# Minibinder design against a Haladaptatus DUF192 domain-containing protein

The starting design is a 70-residue minibinder whose four helices sit against a helical stretch and neighbouring loops of the target, a DUF192 domain-containing protein from Haladaptatus.

Target sequence: MHVVHRRDGEERTLVAHVEPVDSLRSRVEGLVRLAVRDDYGLVFEFGSVGDRRASTVATPLALDVVWTENGEVTNVARLPRWTGTARGTGDRVFEFSGGVVRNVRPGDELVTSQAQSSRSTE

Starting binder: MPPFDVDAALDALEAALEAGDVPRAQRVADQIFDWYFENPPPETFDELFGGPFTPAERAAIRRLWRRRRQ

Folding the sequences together gives this model.
């Protein structure tokens, strides 16, 4: 599953691989992969729109974080290692290595290009 | 030093976060990430990153980690 960034009808692949995470262990393993891959990201899928906090309090690397609501970007934050925290509204939160999403802005879209990934919660 | 037990460290990280013990959470997280890159058993590294990897490939991945953390 990869993530496509859309603005004004134009698309580009943002990362070639995104992994869903649902626990501290899965997040740590994903962050280890993300630390050495520029084409990799994590996604948290919450199933509903809400206020979602992101933090690097236990993360030894800087992260780029994107909140989306139904595919539309609502917030973007760059968190320094160890000391970052931010919030956004969304049903998904993406985490990438620092610098990956410098061209992503609220109002843009992030979509996954492999439409089969969303069936696990039903 | 005794071999690092990553599973125990993950449990300790979770406990520190639940307790709000930020200094401890950060020390444990730093140990876990360094373990994954610096001294893991080869099979753990290969399973995580989709190996197998040669020693040269492992050294290259460790160098990337060191750059990204600093």
């Amino acid at each position: 599953m990869h993530v496509v960034h859309r603005r004004d009808g134009e698309e580009r692949t943002l990362v070639a691989h995104v992994e869903p995470v649902d626990s501290l262990r899965s997040r740590v393993e994903g962050l280890v992969r993300l630390a050495v891959r520029d084409d990799y990201g994590l996604v948290f899928e919450f199933g509903s729109v809400g206020d979602r906090r992101a933090s690097t309090v236990a993360t030894p690397l800087a992260l780029d974080v994107v909140w989306t609501e139904n595919g539309e970007v609502t917030n973007v934050a760059r968190l320094p290692r160890w000391t970052g925290t931010a919030r956004g509204t969304g049903d998904r939160v993406f985490e990438f290595s620092g610098g990956v999403v410098r061209n992503v802005r609220p109002g843009d879209e992030l979509v996954t290009s492999q439409a089969q990934s969303s069936r696990s919660t039903e | 030093m005794p071999p690092f037990d990553v599973d125990a460290a993950l449990d300790a990280l979770e406990a520190a976060l639940e307790a709000g013990d930020v200094p401890r959470a950060q020390r444990v997280a730093d140990q876990i990430f360094d373990w994954y890159f610096e001294n893991p058993p080869p099979e753990t590294f290969d399973e995580l990153f989709g190996g197998p990897f040669t020693p040269a490939e492992r050294a290259a991945i460790r160098r990337l980690w060191r750059r990204r953390r600093q």

Binder helix 1 lies against target L24, R25 and V28. Helix 2 runs from the target loops carrying V57, A58, P60 and W82 to the hydrophobic helical surface around V32. Helix 3 covers target E29, V32, R33 and V36, while helix 4 meets A35 and V36 and adds polar contacts nearby. All structures are modeled, so every binding effect is a prediction rather than a measurement. Each mutant is made from the best design so far, the baseline, and compared with it.

1. D7L and F37L replace binder D7, which forms a salt bridge with target R25, and F37, which rests on target V32, A35 and V36. For the binder carrying both, predicted association is disfavored relative to the baseline, so the starting design stays. The mutant cannot be placed reliably on the target. Losing the charge pair or shrinking the aromatic side chain could each be responsible.

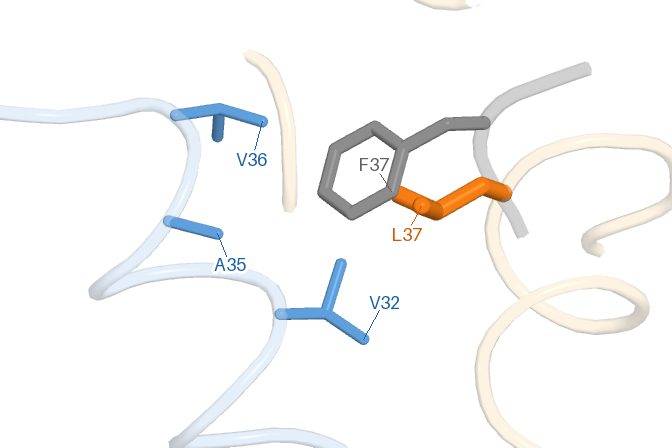
F37L beside target V32, A35 and V36, with the old side chain in gray, the new one in orange and target residues in blue. Only one of the repeated predictions is pictured each time, with dashes for its possible hydrogen bonds; the description keeps to bonds found in a majority of the models.

2. L10Y changes a helix 1 leucine that lies against target R25 and V28. Swap in tyrosine and the design ends up a stronger predicted binder, becoming the baseline. Y10 touches the same residues, while binder L17 loses contact with target A58. A broad ring may cover the valine and the arginine's aliphatic stem better, although the contacts alone do not explain the gain.

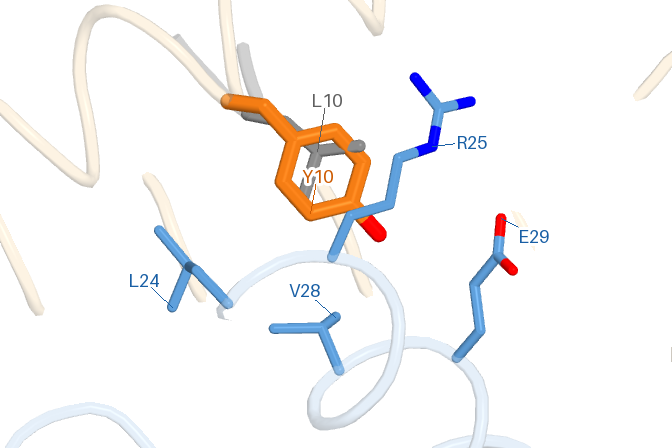
L10Y with target L24, R25, V28 and E29.

3. F33R and F37M alter helix 2, where F33 sits among target V28, L31, V32, P60 and L61, and F37 touches target V32 and V36. This mutant is predicted to underperform the baseline in binding by a wide margin and is dropped. No dependable binding arrangement emerges. Putting a charge into so hydrophobic a patch is a likely cause, but the effect of F37M cannot be separated from it.

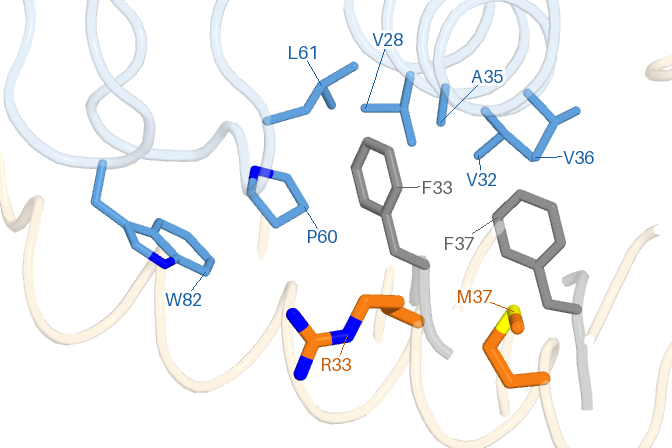
F33R and F37M, laid onto the earlier design's pose, with target V28, V32, A35, V36, P60, L61 and W82.

4. Y10F removes the hydroxyl from the binder ring that lies on target R25 and V28. Against the baseline, the change is predicted to leave a poorer binder, so Y10 stays. F10 keeps both neighbours. This suggests that the hydroxyl contributes something beyond the ring, perhaps a polar edge suited to the nearby arginine, though no specific hydrogen bond appears.

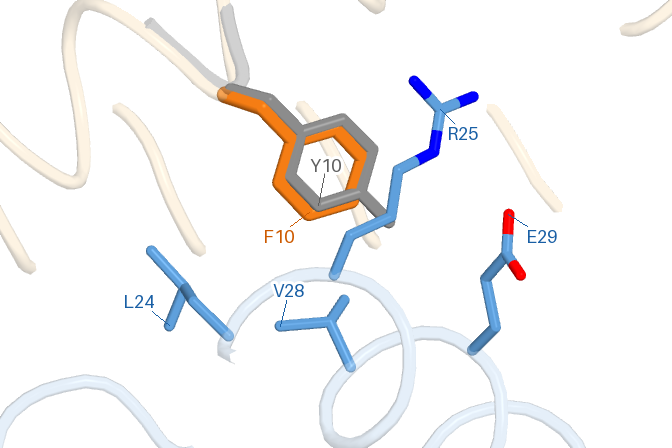
Y10F with target L24, R25, V28 and E29.

5. L13M and A29Y change a helix 1 leucine touching target L24 and a helix 2 alanine touching target A58. With this pair, modeled association is strongly disfavored relative to the baseline, and neither change is kept. The mutant's position on the target is uncertain. Tyrosine may be too bulky for the space alanine occupies against the target loop, though L13M could also contribute.

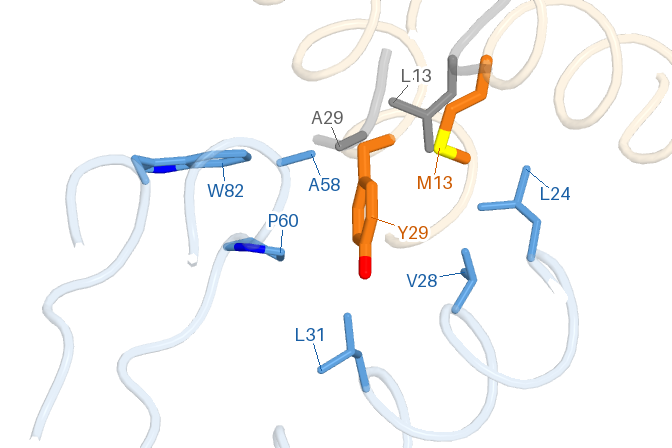
A29Y and L13M with target L24, V28, L31, A58, P60 and W82.

6. L48E replaces a helix 3 leucine that nestles against target E29, V32 and R33 and hydrogen-bonds to R33 through its own backbone. With glutamate swapped in, the design ends up a weaker predicted binder and is set aside. E48 only grazes target R37. Binder F37 and F49 lose target V32, binder W65 takes over from F33 at target L61, and binder P41 reaches target E29. A carboxylate probably suits neither the target's nonpolar V32 nor its like-charged E29, which could explain the rearrangement.

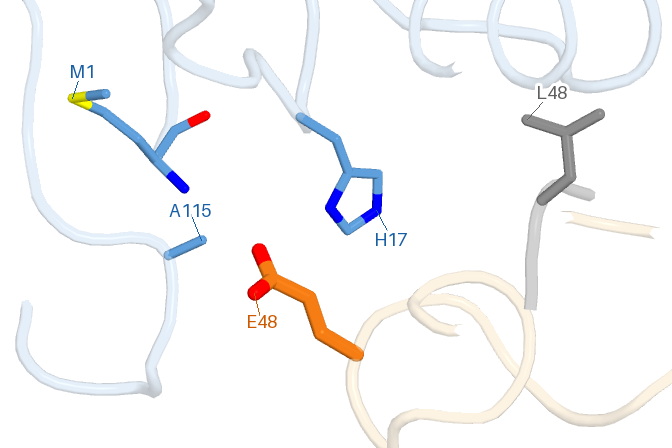
L48E, with the old binder laid onto the new pose and target M1, H17 and A115 drawn.

7. Y10L and L48W restore the original leucine beside target R25 and V28 and enlarge the residue that meets target E29, V32 and R33. The mutant is expected to bind less well than the baseline, which stands. L10 keeps the same neighbours and binder L17 regains target A58, but W48 only brushes target R33. Undoing the tyrosine from mutant 2 probably costs something, and the indole may also be too large to settle where leucine does.

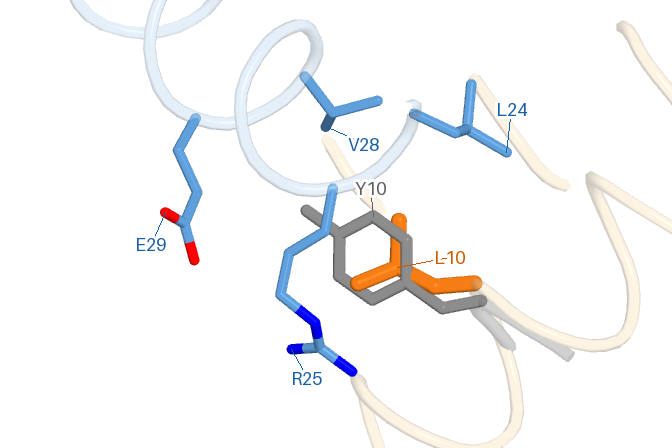
Y10L with target L24, R25, V28 and E29.

8. A25M and F33R both fall in helix 2, where A25 scarcely reaches target A58 and F33 fills the patch formed by target V28, L31, V32, P60 and L61. Against the baseline, they are predicted to leave a far poorer binder and are discarded. The complex is too uncertain to assign contacts. As in mutant 3, burying arginine is the suspected problem, although neither mutant tests it alone.

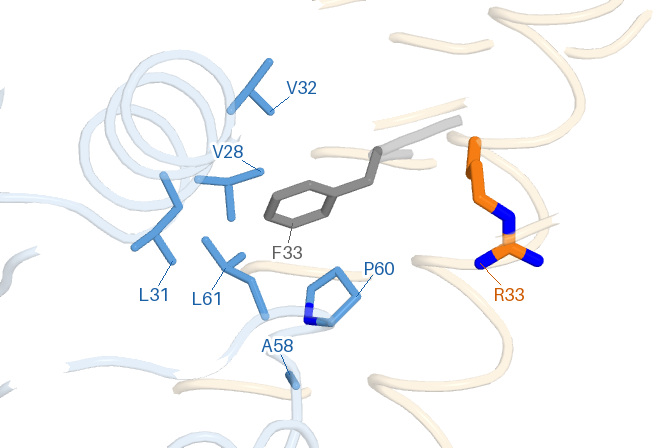
F33R, laid onto the earlier design's pose, with target V28, L31, V32, A58, P60 and L61.

9. L48M and L64R change the helix 3 leucine against target E29, V32 and R33 and a helix 4 leucine against target V36. For this binder, computed association is favored over the baseline, and both changes are carried forward with Y10. M48 preserves the leucine's contacts, including the backbone hydrogen bond to target R33. R64 still leans on target V36 and now hydrogen-bonds to its backbone. Binder Y36 loses its packing against target E29, and binder R68 its salt bridge with target D38. The gain could come from methionine's flexible fit, arginine's added hydrogen bond, or both.

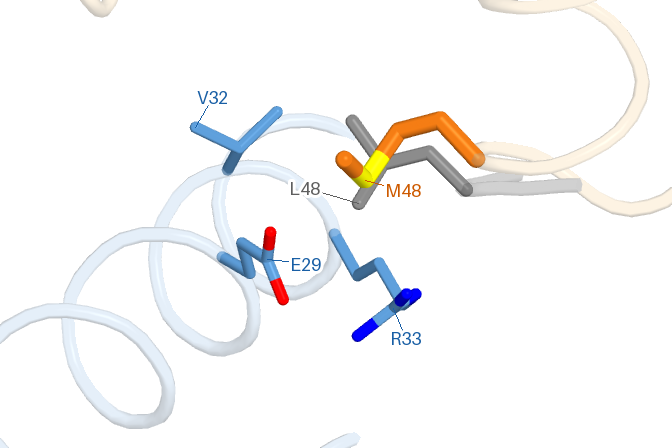
L48M with target E29, V32 and R33.

10. M48I puts a beta-branched residue in place of the binder methionine lying across target E29, V32 and R33. Make this swap and the design ends up a weaker predicted binder, so M48 stays. I48 makes only glancing contact with target V32 and R33 and lacks the backbone hydrogen bond, although binder Y36 regains target E29. Branching close to the backbone may keep the side chain from lying along this surface.

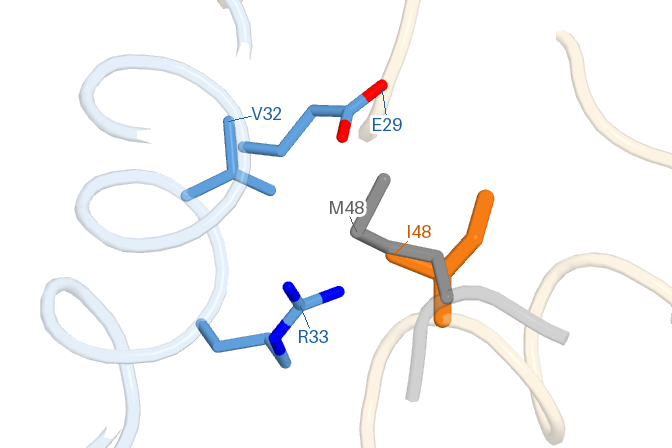
M48I with target E29, V32 and R33.

11. F33M and P40A replace the binder ring that now touches target V28, L31, V32 and P60, and a loop proline with no consistent target contact. This mutant falls short of the baseline in predicted binding and is not kept. M33 loses V28 but holds the other neighbours, and A40 likewise makes no lasting contact. Methionine probably fills the patch less completely, though a more flexible binder loop could also matter.

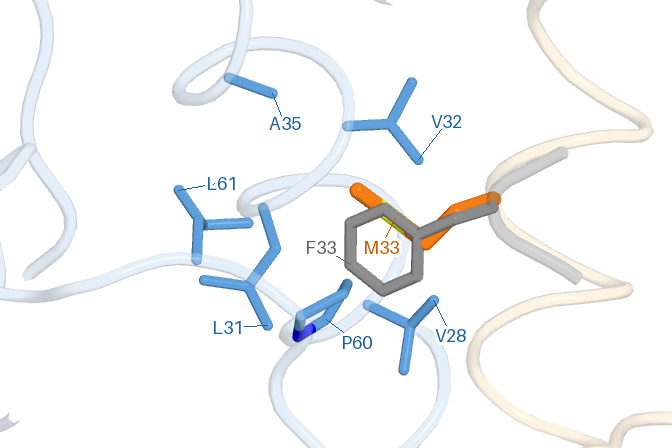
F33M with target V28, L31, V32, A35, P60 and L61.

12. A29M lengthens the small helix 2 side chain facing target A58. Against the baseline, it is predicted to leave a poorer binder, so alanine stays. M29 reaches target V28 and P60 as well as A58, and other contacts appear, including a salt bridge from binder R64 to target D38. However, binder F33 loses target V28, and binder Q26 loses its hydrogen bond to the backbone of target W82. The longer side chain seems to gain its contacts by displacing useful neighbours.

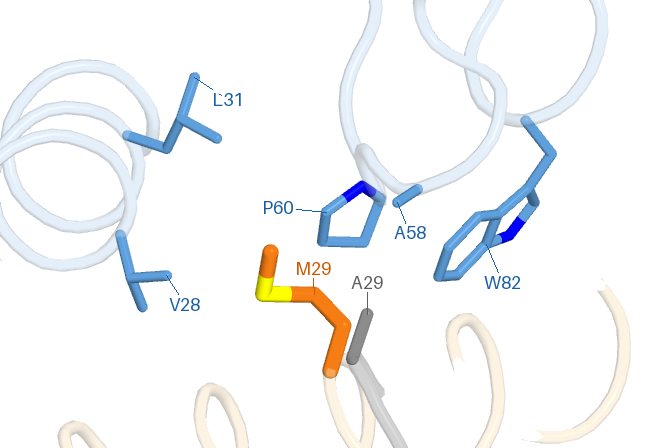
A29M with target V28, L31, A58, P60 and W82.

13. F33M and M48I alter the binder ring against target V28, L31, V32 and P60 and the methionine against target E29, V32 and R33. For the binder carrying both, predicted association is disfavored, and the baseline is unchanged. M33 again misses V28, while I48 keeps E29 and R33, hydrogen bond included, but loses V32. Contacts also shift elsewhere, with binder Y10 replacing E14 against target L24. Thinner coverage of the target's valines is a plausible cause, consistent with mutants 10 and 11.

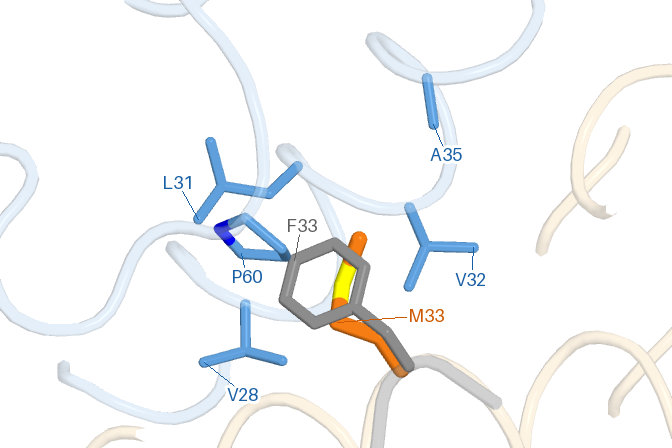
F33M with target V28, L31, V32, A35 and P60.

14. I61A shortens a helix 4 isoleucine resting on target V36. Swap in alanine and the design ends up a much weaker predicted binder, so I61 is retained. A61 hardly reaches V36. Binder R68 gains a hydrogen bond to the backbone of target L34 and a salt bridge with target D38, but these do not compensate. Isoleucine's bulk probably helps bury V36 and may also support the binder's own helix packing.

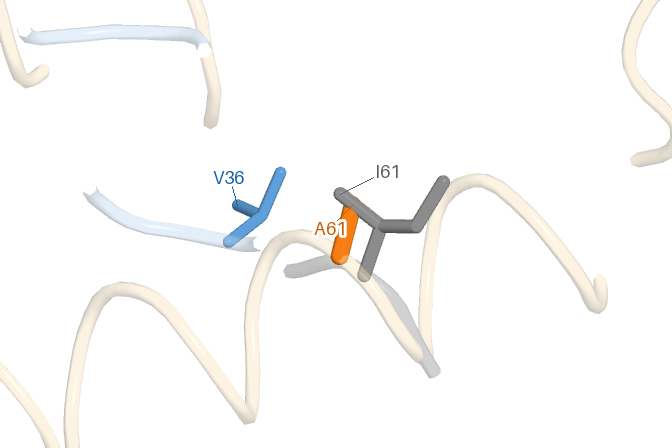
I61A with target V36.

15. A29S and D30L change adjacent helix 2 residues that touch target A58 and W82, respectively. This mutant is predicted to outperform the baseline in binding and takes its place. S29 stays against A58 and adds a hydrogen bond to its backbone, while L30 contacts both target P60 and W82. Serine offers a hydrogen bond with little added bulk, and leucine should suit those rings better than a carboxylate does. Either change or both may supply the gain.

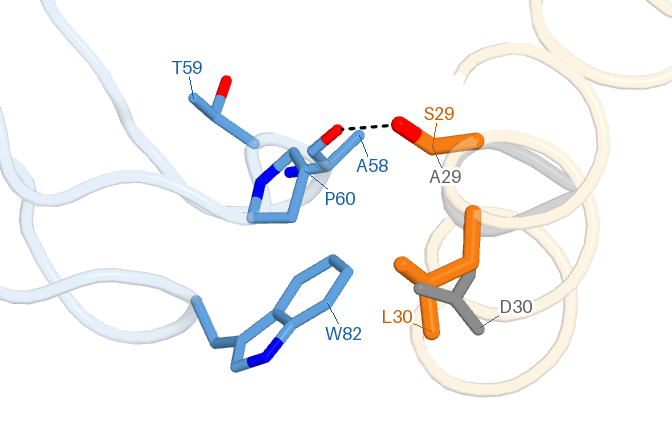
A29S and D30L with target A58, T59, P60 and W82.

16. S29M and I61A replace the binder serine hydrogen-bonded to target A58 and the isoleucine against target V36. Against the baseline, the pair is predicted to leave a far poorer binder and is dropped. M29 touches target V28, A58 and P60 without the hydrogen bond. Binder L30 loses P60, binder F33 loses V28, and binder Y36 loses a hydrogen bond to target E29, despite some new packing elsewhere. A61 still contacts V36, but offers less surface. Mutants 12 and 14 suggest that both changes contribute.

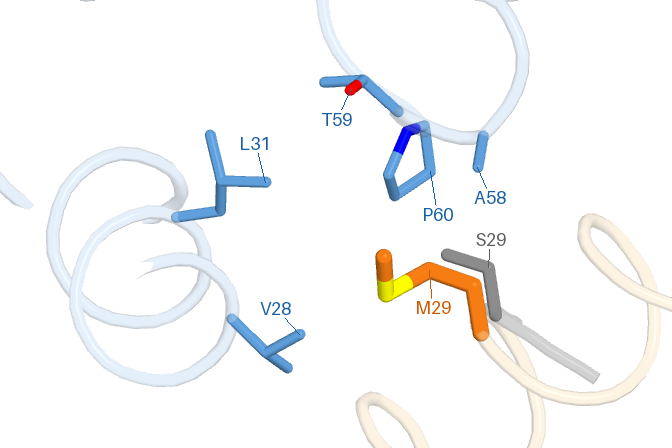
S29M with target V28, L31, A58, T59 and P60.

The best design overall is mutant 15, which carries L10Y, A29S, D30L, L48M and L64R. Its predicted binding is far better than that of the starting design, and its interface is modeled with confidence.

Final binder: MPPFDVDAAYDALEAALEAGDVPRAQRVSLQIFDWYFENPPPETFDEMFGGPFTPAERAAIRRRWRRRRQ

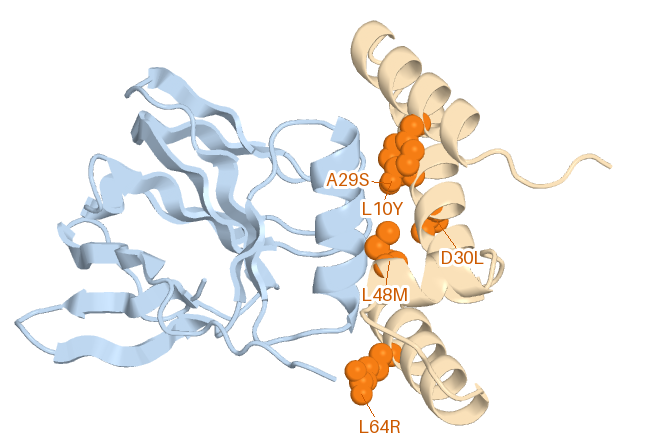
The final complex, with the target in pale blue, the binder in pale orange and the side chains that differ from the start as orange spheres.

For this target, the predictions favor well-fitted hydrophobic cover over its V28, L31, V32, V36 and P60. On the binder, that means phenylalanine at 33, flanked by the retained F37, the bulk of isoleucine at 61, and methionine or leucine at 48. At binder position 10, facing target R25 and V28, tyrosine is preferred over both leucine and phenylalanine.

Against the target loops, the predictions favor a small residue at binder position 29, with the best result from serine there paired with leucine at 30. Arginine at 64 is favored together with M48, although its hydrogen bond to the target backbone is absent from the final model. Polar contacts surround this core, including binder D7 with target R25, Q26 with the backbone of target V57 and W82, and R68 with target D38, but none is tested alone.

The changes to avoid, by these predictions, are glutamate or isoleucine at binder position 48, methionine at 29 and alanine at 61. Arginine or methionine at 33, leucine or methionine at 37, tyrosine at 29 and tryptophan at 48 also look unfavorable, though each appears only alongside another change.